Biochemist: How does a binder grip a site where cysteines and a histidine sit beside greasy side chains and a row of positive charges? The target is a bacterial HMA domain-containing protein, and we start from a 93-residue helical minibinder.

Target: MNTQIIYITGTHCPACKKLIERKISGINNVISVSVDFETGETIIESKRPIEKAEINLSLEGMPYEQKD

Starting binder: SVLMRIYNLVERESRSIASFFFFVAYEFENGGEGIAERVARELREDMSRREVLRRLREMIRILRRLSRRYRRYRRDIRRYIRYARLVYRVVAQ

A model of the two together, with the target as the first chain:
């Protein structure tokens, strides 16, 4: 079981978290995603580490970007 | 994409309304006009009725101004205004 904390920019409305959570949850082996829209803090629980490239692909076409 | 281009224009006016606009526009583009009740429900999960209506009004005001200024995007902007009005009707009832 893996837990990652990442930060996503562009989250300026409570509804933003719904889109982000939906997209990241679609990545294989992701169990749960929790976004704090005020800070961008995103907690991912998964069966394996999720790569930055996988997350970036899931958010493609949206104004949300991963911080380093 | 046209949605992202219009998003960037709205963001110049208000970052918060731009995020709200993107959610509404994205949901309708992927779900079609028949999803107004779902969008309203999703918005009401995180915001009061009054706050949703206020943001919809502000979104429409900004989009109307952009529609007058940017002929290139006028058709798409009018469609997004229509989406906002559909959600407004559901929330306001």
């Amino acid at each position: 079981m893996n837990t990652q904390i990442i930060y996503i920019t562009g989250t300026h409305c409570p509804a933003c978290k719904k889109l982000i959570e939906r997209k990241i949850s679609g990545i294989n082996n992701v169990i749960s995603v929790s976004v704090d829209f005020e800070t961008g803090e995103t907690i991912i629980e998964s069966k394996r580490p999720i790569e930055k490239a996988e997350i970036n692909l899931s958010l493609e076409g949206m104004p949300y970007e991963q911080k380093d | 994409s046209v949605l992202m281009r219009i998003y960037n224009l709205v963001e110049r006016e208000s970052r918060s309304i731009a995020s709200f606009f993107f959610f509404v526009a994205y949901e309708f583009e992927n779900g079609g006009e028949g999803i107004a009740e779902r969008v309203a429900r999703e918005l009401r999960e995180d915001m009061s009725r009054r706050e949703v209506l206020r943001r919809l009004r502000e979104m429409i005001r900004i989009l109307r101004r952009l529609s007058r200024r940017y002929r290139r995007y006028r058709r798409d902007i009018r469609r997004y205004i229509r989406y906002a009005r559909l959600v407004y009707r559901v929330v306001a009832q």

Structural biologist: It has to cover nonpolar surface while leaving the polar groups with partners or water. All the structures and outcomes we discuss are computed, not measured. I'll say "target" for the target's residues; the others are the binder's.

Biochemist: Would the Y7W/S19T candidate outcompete the starting design?

Structural biologist: No, it is predicted to lose. W7 in helix 1 rests on target P63, as tyrosine does. T19 in helix 2 keeps target H12 and C13 and adds target C16, but F20 slips off target C13 and R38 approaches the like-charged target R22. Those shifts may outweigh the gain. The starting design stays.

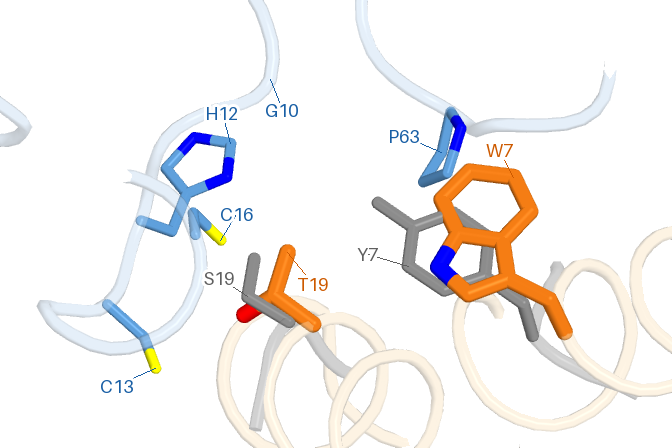
S19T and Y7W near target H12, C13, C16 and P63, with old side chains gray, new ones orange and target residues blue. Each close-up shows one of several predicted models, with close polar atoms joined by dashes; the text goes by what most predictions agree on, which may be fewer bonds.

Biochemist: Say whether Y7R/S19L/F20L/E27F raises binding.

Structural biologist: It doesn't; predicted binding falls sharply, and no reliable complex emerges. The mutations replace side chains lying against target P63, H12 and C13, and remove the acid paired with target R22. I can't single out a cause.

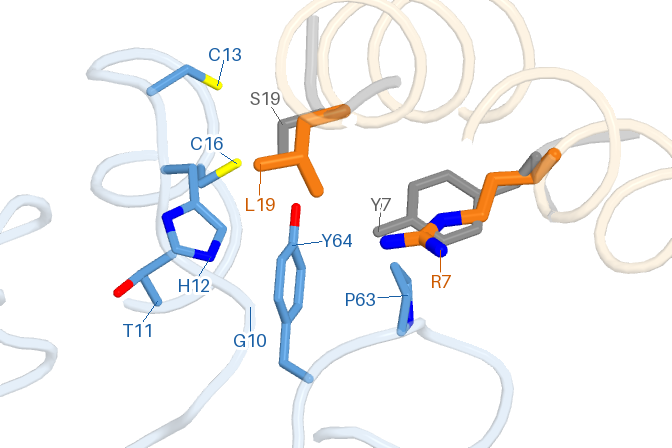
S19L and Y7R beside target H12, C13, C16 and P63.

Biochemist: Is S16T/E27L going to bind worse?

Structural biologist: No, better, by prediction. Both are in helix 2. Position 16 only grazes the target around H12, before and after. L27 gives up a salt bridge to target R22 for a light touch on target L19 and R22. E42 still pairs with that arginine, perhaps making E27 dispensable, and trades packing against target K18 for a backbone hydrogen bond. Both mutations carry forward.

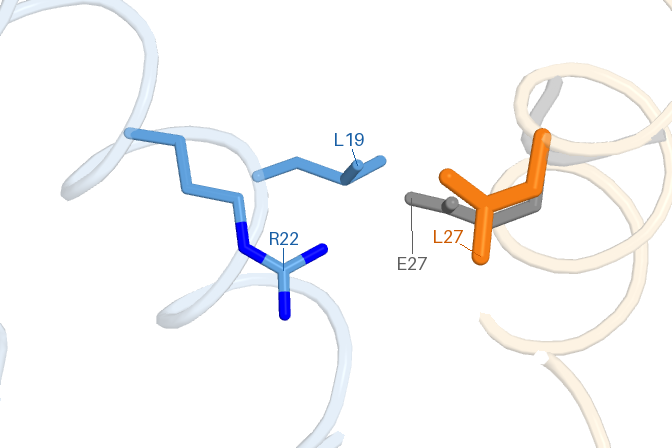
E27L with target L19 and R22.

Biochemist: Would Y7Q/F23N outcompete the best design so far?

Structural biologist: No, it is expected to lose badly, with no trustworthy bound arrangement. Y7 covers target P63, while F23 in helix 2 lies across target A15, K18 and L19. Small polar amides probably substitute poorly for rings on that largely hydrocarbon surface.

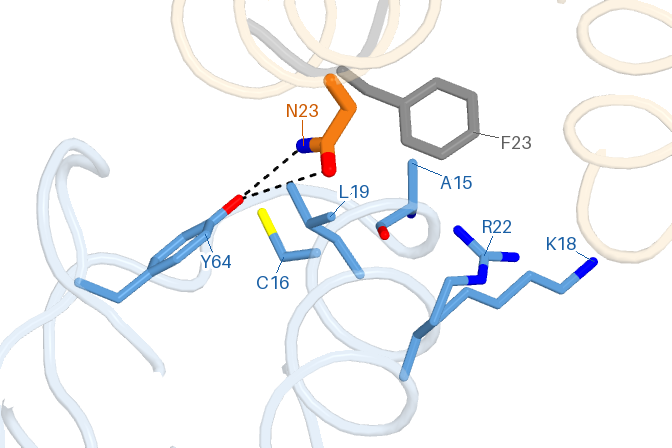
F23N among target A15, K18 and L19.

Biochemist: Does Y7F/F22V/F23W raise binding?

Structural biologist: It doesn't; it greatly lowers modelled binding, and the binder's placement becomes uncertain. F22 in helix 2 spans target L19, M62 and P63. Valine may be too short for that, and tryptophan too bulky next door, while position 7 loses only its hydroxyl. Their effects aren't separated here.

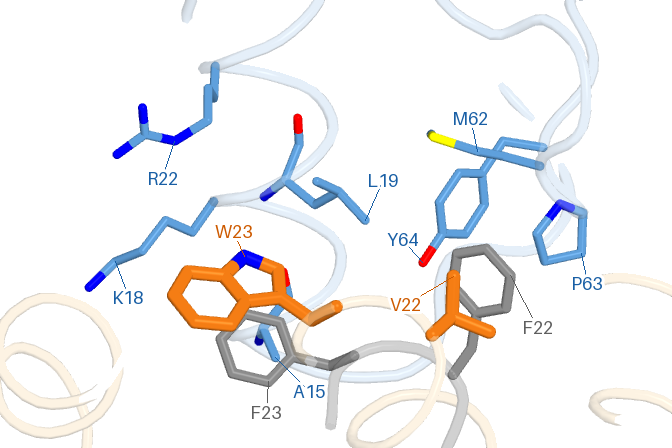
F23W and F22V with target A15, K18, L19, M62 and P63.

Biochemist: Is N8R/S19G/M47W going to bind worse?

Structural biologist: No, the prediction is better. Loop residue M47 has no lasting contact, whereas W47 spreads over target C13, P14 and A15. G19 exchanges serine's packing on target H12 and C13 for a faint touch on target C13, A15 and C16, and R8 newly brushes target P63. Y7 and E11 also gain hydrogen bonds to target H12. The large ring may bury more surface while glycine makes room. All three mutations are kept.

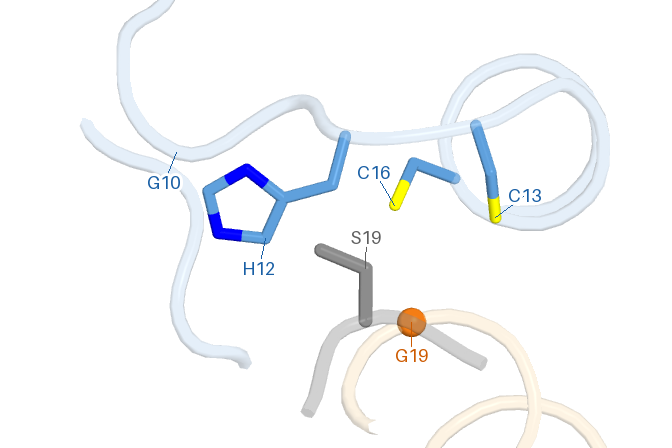
S19G beside target G10, H12, C13 and C16.

Biochemist: Would R15L/L27Q/D46S outcompete that design?

Structural biologist: No, it should lose, according to the prediction. L15 still meets target H12, and Q27 settles against target L19 and hydrogen-bonds to target R22. But S46 in helix 3, though still on target P14, lacks aspartate's salt bridge to target K18. Y7 and E11 lose their hydrogen bonds, and Y26 leaves target L19. The losses apparently dominate.

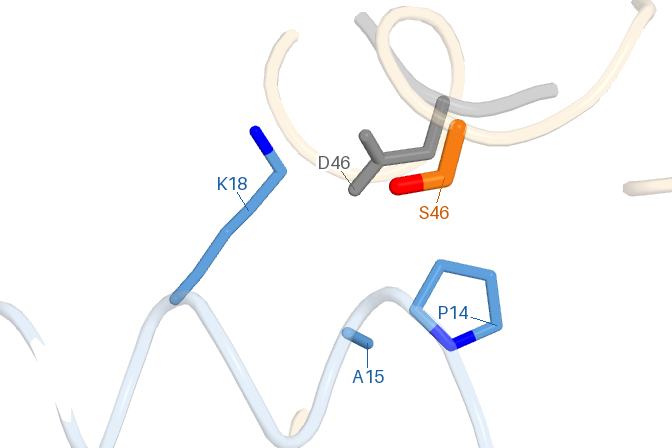
D46S with target P14, A15 and K18.

Biochemist: Tell me whether M4E/F22E/R38L/D46E raises binding.

Structural biologist: It doesn't; computed binding drops steeply, without a dependable pose. M4 in helix 1 joins F22 in covering target M62 and P63, and burying carboxylates there is probably costly. Any relief from removing R38's charge near target R22 fails to compensate, and the effect of the longer acid at 46 is hidden.

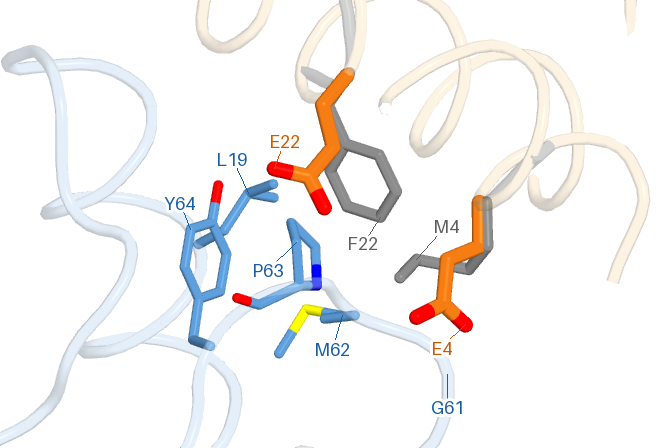
F22E and M4E, laid onto the earlier design's pose, near target L19, M62 and P63.

Biochemist: Will T16Y/F20Y/D46L/W47S bind worse?

Structural biologist: No, about equally in the prediction. S47 abandons tryptophan's patch, but positions 16 and 20, which previously just skim target C13, now cover target C13 and P14, with Y20 reaching target A15. L46 loses the salt bridge yet lies against target P14, A15 and K18. It seems this patch can be covered in different ways. The best design so far is unchanged.

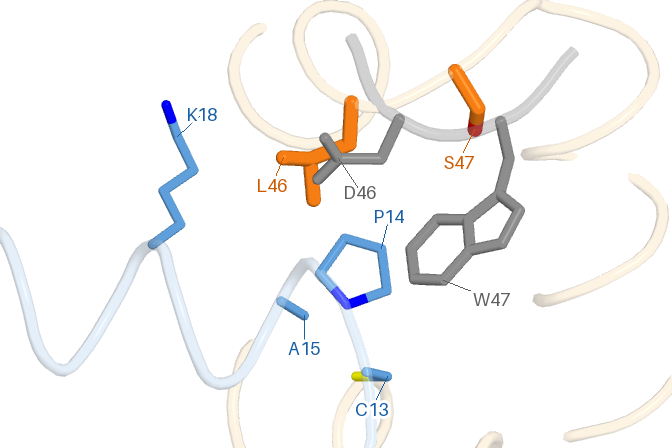
D46L and W47S near target C13, P14, A15 and K18.

Biochemist: Would R15P/R71P/V90I outcompete it?

Structural biologist: Plausibly not; they are modelled as evenly matched. P15 contacts target H12 as arginine does, suggesting that the charge is unnecessary. Positions 71 and 90 in helix 5 make no persistent contact either way. These mutations aren't adopted here.

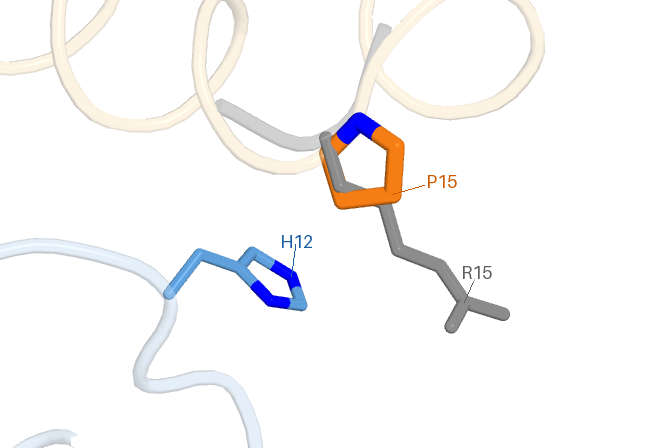
R15P next to target H12.

Biochemist: Say whether E11D/R15L/G19D raises binding.

Structural biologist: It doesn't; it lowers predicted binding a great deal. D19 hydrogen-bonds to target H12, including its backbone, and presses on target C13 and C16, while L15 maintains its contact. However, the shorter D11 no longer reaches target H12, and Y7 loses its bond there too. Stripping water from an aspartate in that tight spot may cost more than its new bonds repay.

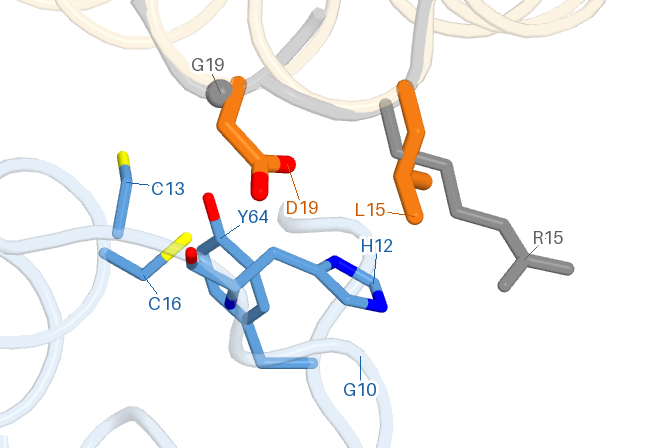
G19D and R15L with target H12, C13 and C16.

Biochemist: Is M4I/D46G going to bind worse?

Structural biologist: Yes, far worse, as modelled. I4 retains methionine's contacts with target M62 and P63, but G46 loses both target P14 and the salt bridge to target K18. Glycine can also loosen a helix, so I suspect D46G, though it isn't isolated. A new hydrogen bond from R15 to target H12 doesn't rescue the candidate.

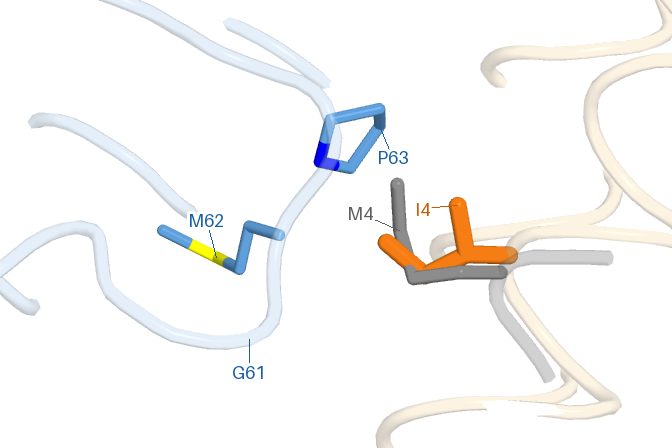
M4I beside target G61, M62 and P63.

Biochemist: Would E11L/F23Y/Y26M/W47Y outcompete the best design so far?

Structural biologist: No, it is predicted to lose heavily. Y23 keeps phenylalanine's neighbours, but L11 cannot hydrogen-bond to target H12, and Y7's bond goes too. M26 holds target M62 while losing target L19, and Y47 only skims the patch that tryptophan covers. Several losses probably add up.

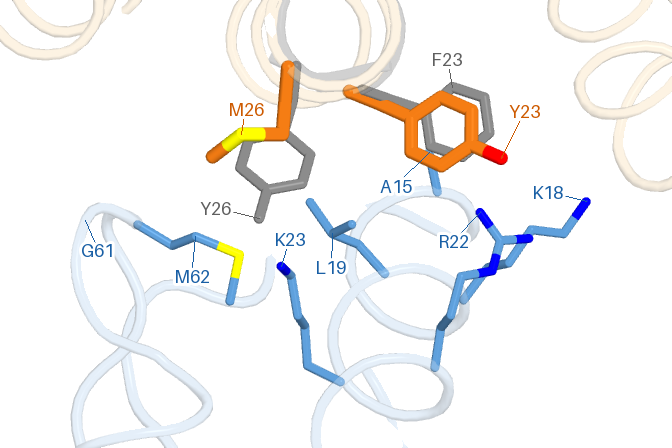
F23Y and Y26M with target A15, K18, L19 and M62.

Biochemist: Does Y7F/F22Y/F23N/D46E raise binding?

Structural biologist: It doesn't; expected binding is much lower, and no convincing complex forms. F7 lacks the hydroxyl for target H12, Y22 brings one to a greasy patch, and E46 lengthens a partner of target K18. F23N again removes a central ring, which makes it a suspect, although it never appears alone.

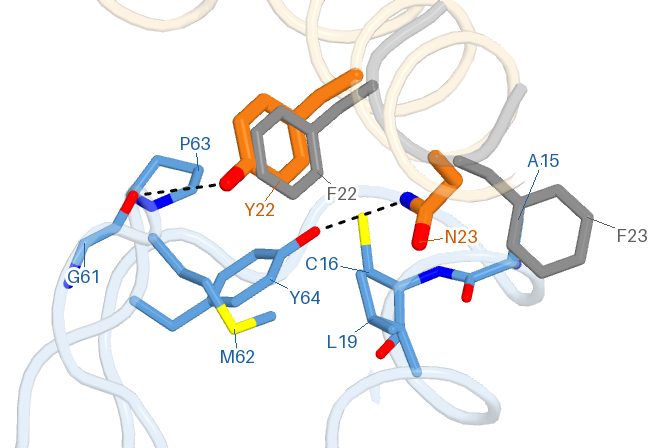
F22Y and F23N near target A15, L19, M62 and P63.

Biochemist: Is S14D/R15P/R55Y/R71P going to bind worse?

Structural biologist: No, it is computed to bind better, and all four mutations are kept. P15 stays on target H12, E11 now nestles against that histidine too, and E42 swaps its backbone hydrogen bond to target K18 for packing. The prolines made no clear difference alongside V90I, which points to D14 in a loop or Y55 in helix 4, possibly helped by them. Neither steadily touches the target, nor does P71, so contacts don't really explain the gain.

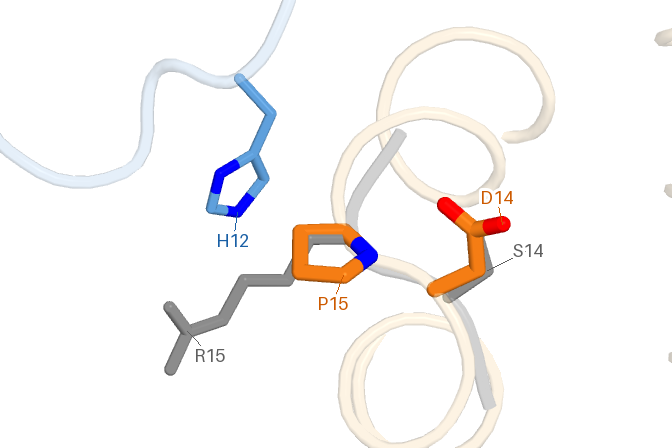
R15P and S14D with target H12.

Biochemist: Would P15L/F23I outcompete that design?

Structural biologist: No, the prediction has it losing by a wide margin. L15 still touches target H12. I23 keeps target A15 and L19 but misses target K18, and E11 and E42 lose their packing, although M4 gains target G61 and F22 gains target Y64. A branched side chain may fill the ring's place poorly, or proline may help shape the start of helix 2.

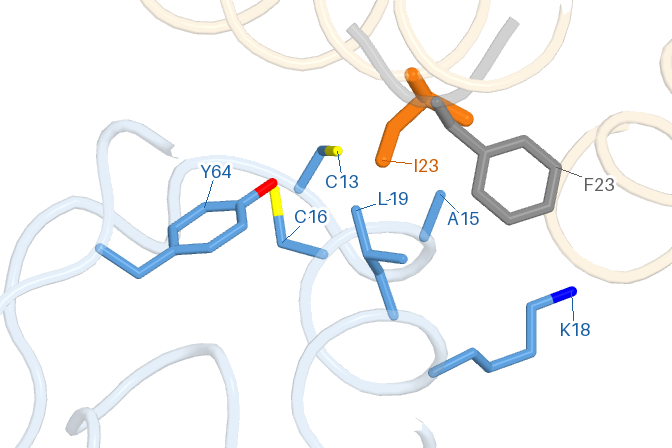
F23I among target A15, K18 and L19.

Biochemist: Say whether G19K/F20D/F23W/E45R raises binding.

Structural biologist: It doesn't; predicted binding is far weaker, with no credible docking. K19 and D20 put charges beside target C13, W23 enlarges the ring over target A15 and L19, and R45 turns a salt-bridge partner of target K18 into a like charge. Any of these could hurt.

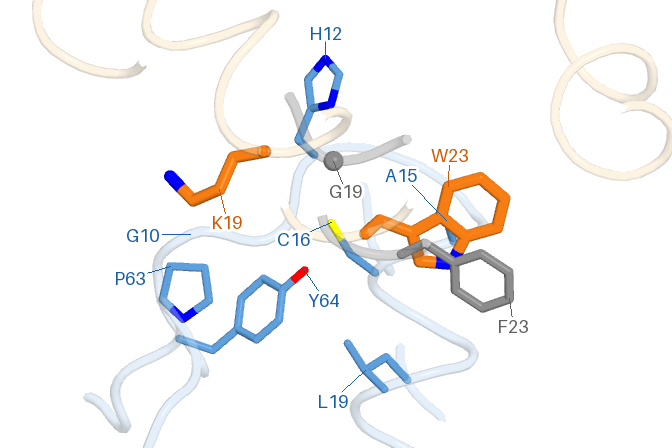
G19K and F23W near target H12, A15, C16 and L19.

Biochemist: Which design comes out best overall?

Structural biologist: The one carrying N8R/S14D/R15P/S16T/S19G/E27L/M47W/R55Y/R71P. It is predicted to bind far better than the start, with a confidently modelled interface.

Final binder: SVLMRIYRLVEREDPTIAGFFFFVAYLFENGGEGIAERVARELREDWSRREVLRYLREMIRILRRLSRRYPRYRRDIRRYIRYARLVYRVVAQ

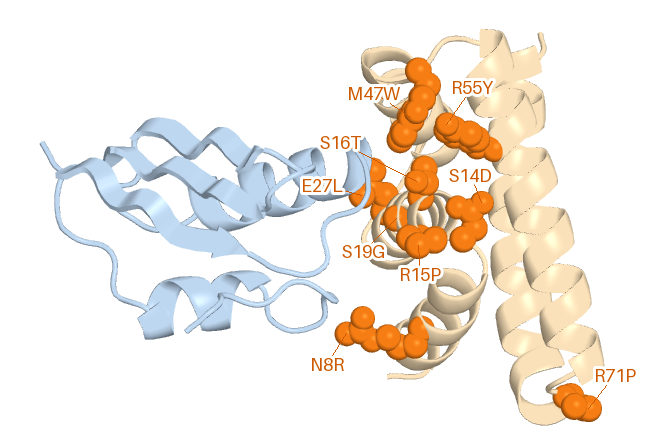
The whole final complex, with the target pale blue, the binder pale orange and side chains that differ from the start as orange spheres.

Biochemist: So what does this target want from a binder?

Structural biologist: The predictions favor a nonpolar centre: M4, F22 and Y26 over the patch formed by target L19, M62 and P63, and phenylalanine at 23 across target A15, K18 and L19. They favor covering target C13, P14 and A15 with W47, though tyrosines at 16 and 20 with L46 do about as well. Around that, Y7 and E11 hydrogen-bond to target H12, P15 rests against it, and the acids E42, E45 and D46 meet target K18 and R22.

Because the mutations come in groups, rules for single positions are inferences. Still, the predictions favor glycine over bulk or charge at 19, and disfavor every candidate that replaces F22 or F23. They also argue against putting acids on the greasy patch, facing target K18 with a positive charge, or shrinking D46 without replacing its contacts.